The target was a HIT family protein from Burkholderiales.

Target sequence: MGQLDTSRQASCELCVTEGGQPVVRTLKLRVIRVLDADHPGFYRVIWNDHAAEFTDLPTADRVHLMEVVAKVESLVREHLQPTKVNLASLGNVVPHLHWHVIARYADDKHFPQPIWGTAQRDGANPAQAVSDALPDLDRAIAEAVAHLRT

Starting minibinder: GDPFAEFMERLTEEEKEAFYMALEYGSEGPDAFYDYVKEKGLSVEDAEKGYNLLEDYVKLLEENGYQYPESYYDYLNMLKAIKKAIERLKQ

Here is the predicted structure of the unmutated complex.
């Protein structure tokens, strides 16, 4: 066996690291939370094996991945009550399949722009209630995703 | 054309380990990075090596026009977290 025995690549950042603060890892994928002071309810669903594009996955895996993304969004809505949730894959910097799930608020630093776009206001401070809800939200995501198996 | 792959090709195995530590535990915040260093008996110099390599990788991304994409800010946050952890290690 080489260093990567499950199609992981030593030259890919998301093959060799978890990708953020761990929430849950299953056989096929993992959920992490991104530590971002401006956007505290920011998660990524990361495919474990190296896949560059969504359509590189077999259909059953595509369905499973999107079921996890939907579950994460649903729990983010329940726990954080955002104005909107943003879903995005992207991957120009790290070309390894992952989906962003991002709680957005009408008064957040970037709204209505993407969080990677031009800041719309200075000094935006997310509500303490959002940060306070994250431990319970992480646990809810971990439990729910662990029960979504293929 | 992959900046991560290009950067990794330049590193020794020891440097790769330091860089992986910076990415993995820097992304979890300053307390997680500090705890890992203490738990594994790593030196301040080991932590600083990880910081410096991550800083070098950020510079490579900037040189190649990868400023402001979704991952760039992650690396800046990791650098801040690791710096805080290093300050605690030096106490």
């Amino acid at each position: 066996m080489g260093q990567l025995d499950t199609s992981r690549q030593a030259s890919c950042e998301l093959c060799v690291t978890e990708g953020g603060q761990p929430v849950v890892r299953t056989l096929k994928l993992r959920v992490i939370r991104v530590l971002d002071a401006d956007h505290p309810g920011f998660y990524r669903v990361i495919w474990n094996d190296h896949a560059a594009e969504f359509t590189d996955l077999p259909t059953a895996d595509r369905v499973h991945l999107m079921e996890v993304v939907a579950k994460v969004e649903s729990l983010v809505r329940e726990h954080l009550q955002p104005t909107k949730v943003n879903l995005a894959s992207l991957g120009n910097v790290v070309p390894h399949l992952h989906w962003h799930v991002i709680a957005r608020y009408a008064d957040d630093k970037h709204f209505p722009q993407p969080i990677w776009g031009t800041a719309q206001r200075d000094g935006a401070n997310p509500a303490q209630a959002v940060s306070d809800a994250l431990p319970d939200l992480d646990r809810a995501i971990a439990e729910a995703v662990a029960h979504l198996r293929t | 054309g992959d900046p991560f792959a290009e950067f990794m090709e330049r590193l020794t195995e020891e440097e790769k380990e330091a860089f992986y530590m910076a990415l993995e535990y820097g992304s979890e915040g300053p307390d997680a990075f500090y705890d890992y260093v203490k738990e594994k008996g790593l030196s301040v110099e080991d932590a600083e090596k990880g910081y410096n390599l991550l800083e070098d990788y950020v510079k490579l991304l900037e040189e190649n026009g990868y400023q402001y994409p979704e991952s760039y800010y992650d690396y800046l946050n990791m650098l801040k977290a690791i710096k805080k952890a290093i300050e605690r290690l030096k106490q």

All complexes described here were modelled, and the binding outcomes are predictions drawn from them rather than measurements.

E70Y was predicted to weaken binding greatly relative to the starting design, which served as the first template. In helix 5 of the binder, Glu70 had rested against the target's Leu90, His100 and Trp116 and hydrogen-bonded to the backbone of Gly91. With tyrosine there, the binder could not be placed reliably, suggesting that a bulky, neutral ring was a poor substitute for the carboxylate in this pocket. Glu70 was kept.

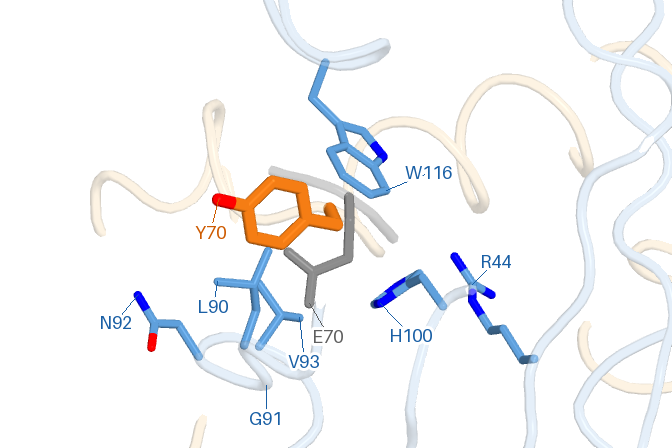
E70Y, with the old side chain in gray, the new one in orange and target residues, including Leu90, Gly91, His100 and Trp116, in blue. The close-ups each come from a single predicted structure, whose polar contacts are dashed; the text follows the consensus of the predictions, so the two can differ.

The computed verdict on Y20D was sharply reduced binding. Tyr20, in binder helix 2, had lain against the target's Val16, and the aspartate variant gave no trustworthy bound arrangement. A short, charged side chain probably made a poor partner for the nonpolar valine. The template stayed as it was.

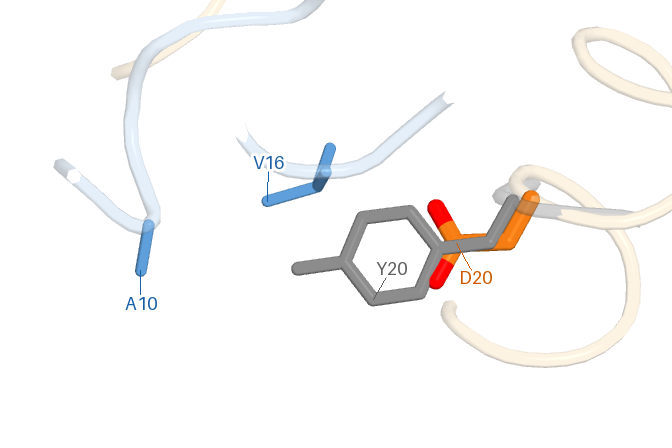
Y20D beside the target's Ala10 and Val16.

For E24R/Y68I, the call was that predicted binding was far down. The binder's Glu24, in helix 2, had touched target Thr17 and Glu18 and hydrogen-bonded to the Glu18 backbone, while its loop residue Tyr68 had only grazed target Trp116. The new complex was too uncertain to read contacts from, and the loss could not be assigned to either replacement from this variant alone. Neither was kept.

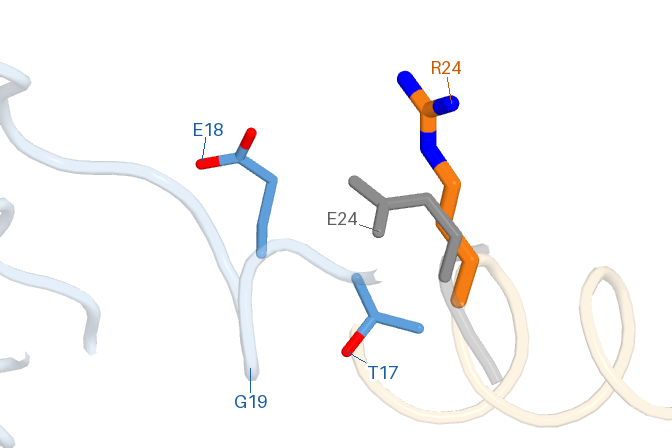
E24R with target residues Thr17, Glu18 and Gly19.

Y20I made the design a tighter binder than the template in the model. Isoleucine sat against target Val16 as tyrosine had, and Phe4 in binder helix 1 now reached that valine too. The compact aliphatic side chain may have let the two binder residues close around Val16 more snugly. This variant became the template.

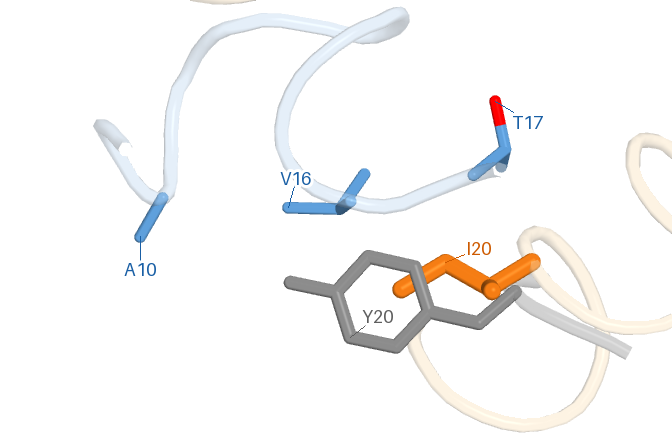
Y20I among the target's Ala10, Val16 and Thr17.

Under D74E, predicted affinity for the target went down. Asp74 in binder helix 5 had formed a salt bridge with target Arg44. Glutamate preserved the bridge and added contact with target Val34, but the binder's Asn77 lost its hydrogen bond to the backbone of target Leu35. The extra methylene may have nudged the helix out of its preferred position. Asp74 stayed.

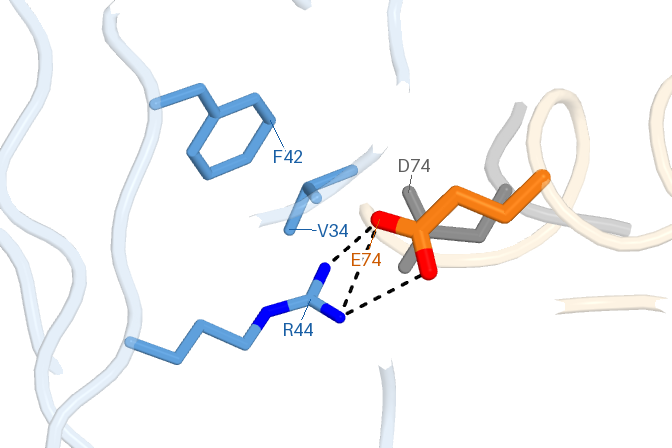
D74E near target Val34, Phe42 and Arg44.

E28R/Y73R was expected to strengthen binding. In binder helix 2, Glu28 had by now been touching target Gln21 and Pro22, and Arg28 kept only Pro22. In helix 5, Tyr73 had scarcely reached target Trp116, whereas Arg73 lay against it and formed salt bridges with target Asp36 and Asp38. The hydrogen bond from binder Asn77 to target Leu35 was lost. Pairing a long cation with that acidic loop was a plausible source of the gain, although neither replacement was tested alone. Both entered the template.

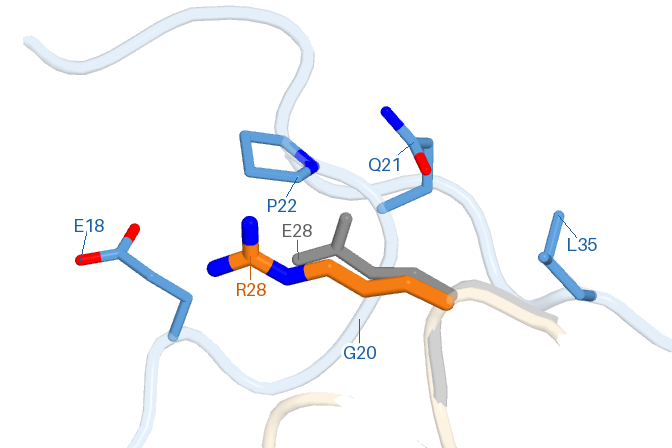
E28R with nearby target residues, including Gln21, Pro22 and Leu35.

The verdict on I20E was a reduction in predicted binding. The binder's Glu20 still touched target Val16, so the partner was unchanged. As with aspartate earlier, the likely cost was holding a carboxylate against a hydrophobic side chain, where it would lose water without gaining a countercharge. Ile20 was retained.

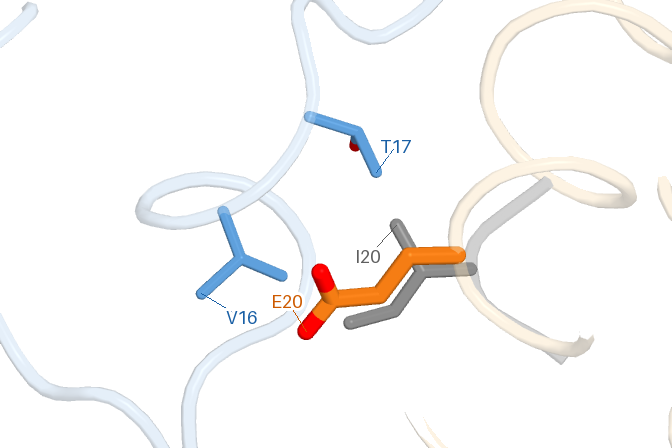
I20E next to the target's Val16 and Thr17.

The call for Y68I on its own was that modelled binding was steeply down. The binder's Tyr68 had made only glancing contact with target Trp116; Ile68 had no consistent target partner, and the binder shifted on the target. So faint a contact hardly explained so large a loss. One possibility was that a β-branched residue distorted the loop leading into helix 5. The replacement was dropped, and it may also have accounted for much of the E24R/Y68I result.

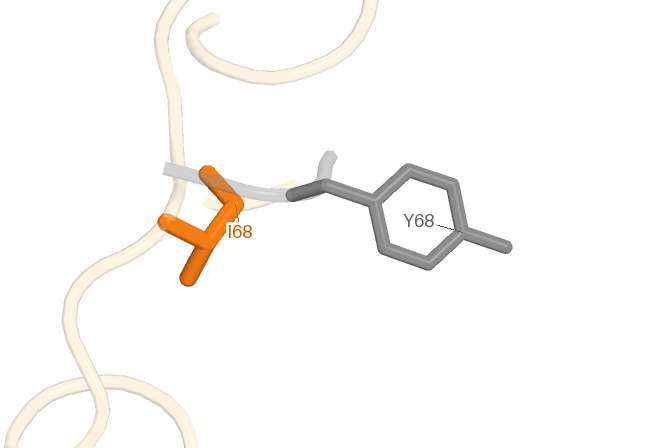
Y68I, with the old binder laid onto the new pose and no target residue close enough to be drawn.

E24I/L61F likely made for a looser binder than the template, according to the prediction. The binder's Ile24 stayed against target Thr17 but gave up both the contact with Glu18 and the hydrogen bond to its backbone, which an aliphatic side chain cannot make. In binder helix 4, Phe61 settled against target Val93, which Leu61 had only brushed. The lost hydrogen bond may have outweighed the added packing, but the two effects were not separated. The template was unchanged.

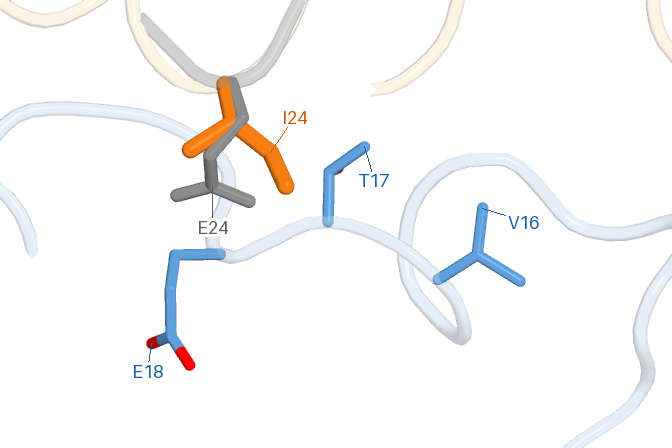
E24I alongside target Val16, Thr17 and Glu18.

Under D74E, now made on the template carrying Arg28 and Arg73, computed affinity went down again. The binder's Glu74 once more kept the salt bridge to target Arg44 and touched Val34. This time the hydrogen bond between binder Asn77 and target Leu35 was already absent, so its loss could not explain both results. The shorter aspartate seemed simply to fit the distance to Arg44 better, and it was kept.

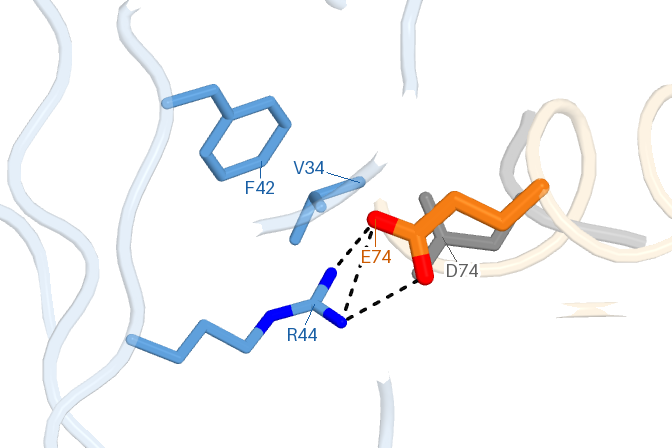
D74E with the target's Val34, Phe42 and Arg44.

P69E was predicted to strengthen binding. Pro69, in the binder loop just before helix 5, had contacted target Val93, and glutamate touched both Val93 and Asn92. A longer polar side chain may have suited this target loop, or removing proline may have eased the binder's backbone. Glu69 was carried into the template.

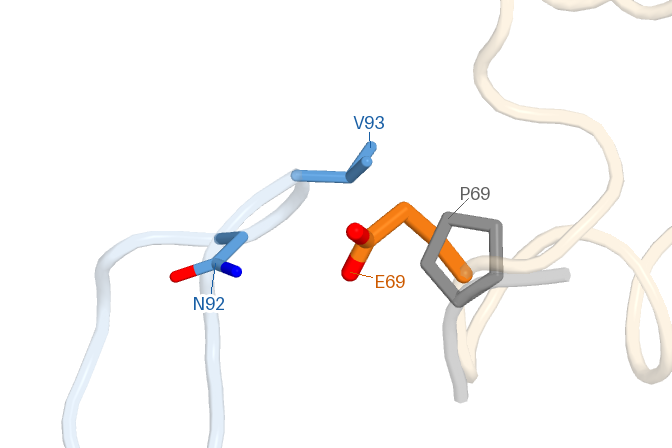
P69E beside target Asn92 and Val93.

The modelled verdict on F4Q/E24N was essentially unchanged binding. The binder's Phe4 had covered target Ser11, Cys12, Glu13 and Val16. Gln4 touched only Glu13 but hydrogen-bonded to its side chain and backbone, and binder Met8 picked up target Ser11. Asn24 in the binder packed less widely than glutamate but retained target Thr17 and the hydrogen bond to the Glu18 backbone. New polar contacts may have offset the lost packing, or the two replacements may have cancelled. Neither was adopted.

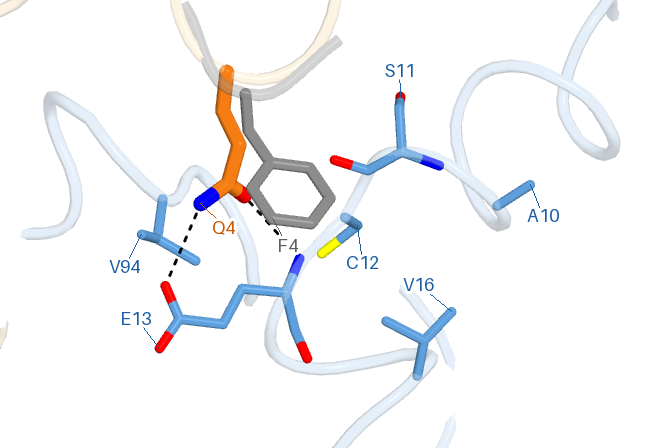
F4Q among target residues including Ser11, Cys12, Glu13 and Val16.

For Y68K, the call was that predicted binding was about flat. Lysine skimmed target Trp116 much as tyrosine had, and the binder's Glu70 lost its packing against target His100 at no evident cost. Position 68 therefore did not appear to need an aromatic ring, which fitted the idea that isoleucine's branching had been the problem. The template kept Tyr68.

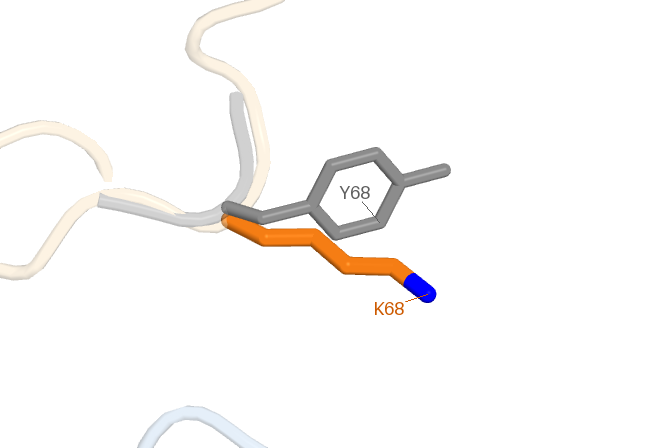
Y68K, with no target residue near enough to be drawn.

E24L/E70P gave a looser binder than the template in the model. The binder's Leu24 still touched target Thr17 and Glu18 but lacked the backbone hydrogen bond. In this template, binder Glu70 had packed against target Leu90, His100 and Trp116, hydrogen-bonded to His98, His100 and the Gly91 backbone, and bonded to Trp116 through its own backbone. Pro70 kept only the packing on Trp116. Both replacements removed hydrogen bonds, so either could have contributed, and both were discarded.

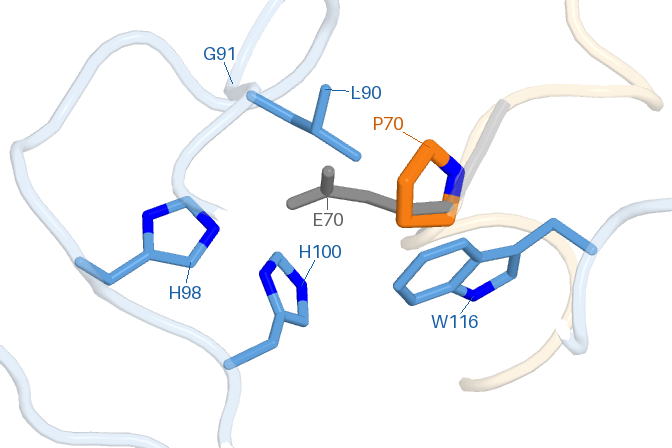
E70P with the target's Leu90, Gly91, His98, His100 and Trp116.

Under R28S/Y66H, expected affinity fell a long way. The binder's Arg28 had leaned on target Pro22, whereas the small Ser28 only skirted Gly20, Gln21, Pro22 and Leu35. In the binder loop, His66 met target Val93 as Tyr66 had. Smaller side chains may have covered both spots less well, but the contacts did not account for the size of the drop or show which replacement caused it. The template stood.

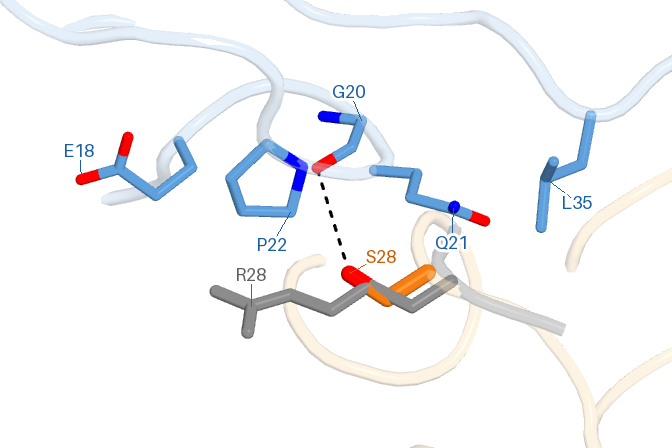
R28S near target residues including Gly20, Gln21, Pro22 and Leu35.

Y68K/Y75K was predicted to strengthen binding. The binder's Lys68 made only marginal contact with target Trp116 and Thr118. In helix 5, Tyr75 had touched and hydrogen-bonded to target Glu13, and Lys75 formed a salt bridge with it instead. The binder's Glu70 also rearranged, gaining a salt bridge with target Arg44 and packing on His98, while losing its packing on Leu90 and His100 and its backbone hydrogen bond to Trp116. Because Y68K alone had been about neutral on the same template, the gain probably came from Y75K and its charge pairing, though a joint effect remained possible. Both were kept.

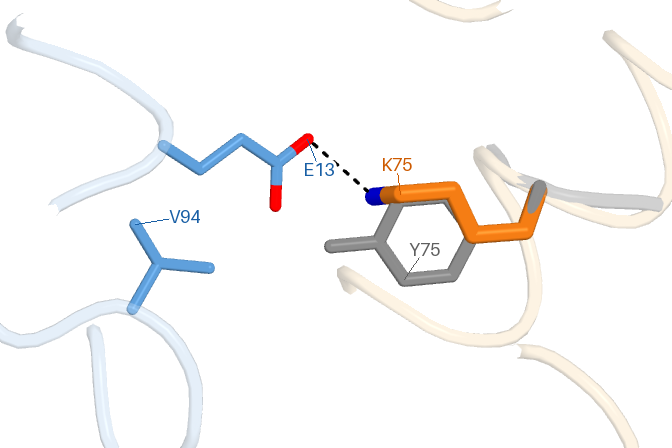
Y75K beside the target's Glu13 and Val94.

That variant was the best overall. It carried Y20I/E28R/Y68K/P69E/Y73R/Y75K, had a confidently modelled interface and was predicted to bind far better than the starting design.

Final sequence: GDPFAEFMERLTEEEKEAFIMALEYGSRGPDAFYDYVKEKGLSVEDAEKGYNLLEDYVKLLEENGYQKEESYRDKLNMLKAIKKAIERLKQ

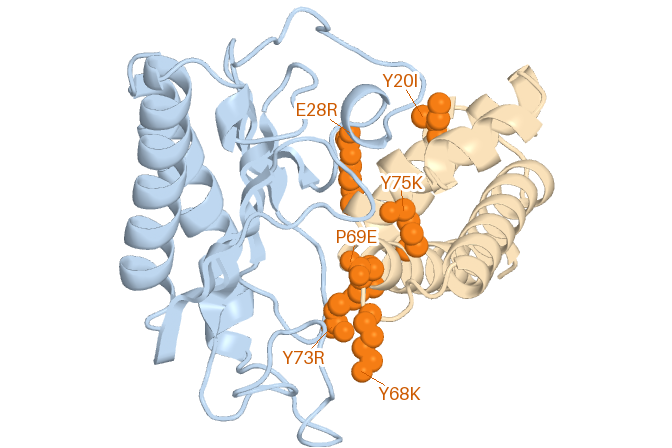
The whole final complex, with the target in pale blue, the binder in pale orange and the side chains that differ from the start as orange spheres.

Taken together, the predictions favored a binder whose helix 5 matched the target's charges. Glutamate at binder position 70 engaged target Arg44, Gly91, His98, His100 and Trp116. Arginine at 73 paired with target Asp36 and Asp38, aspartate at 74 with Arg44, and lysine at 75 with Glu13. In the preceding binder loop, Tyr66 and Glu69 covered target Val93, and position 68 accepted tyrosine or lysine. On helices 1 and 2, the favored design placed hydrophobic Phe4 and Ile20 around target Val16, a hydrogen-bond acceptor at 24 toward the target's Glu18 backbone, and a long side chain at 28 over target Pro22.

The predictions disfavored an acid at binder position 20, isoleucine at 68, tyrosine at 70 and the longer glutamate at 74. Aliphatic residues at 24, serine at 28, phenylalanine at 61, histidine at 66 and proline at 70 also warranted caution, although each was seen only alongside another replacement.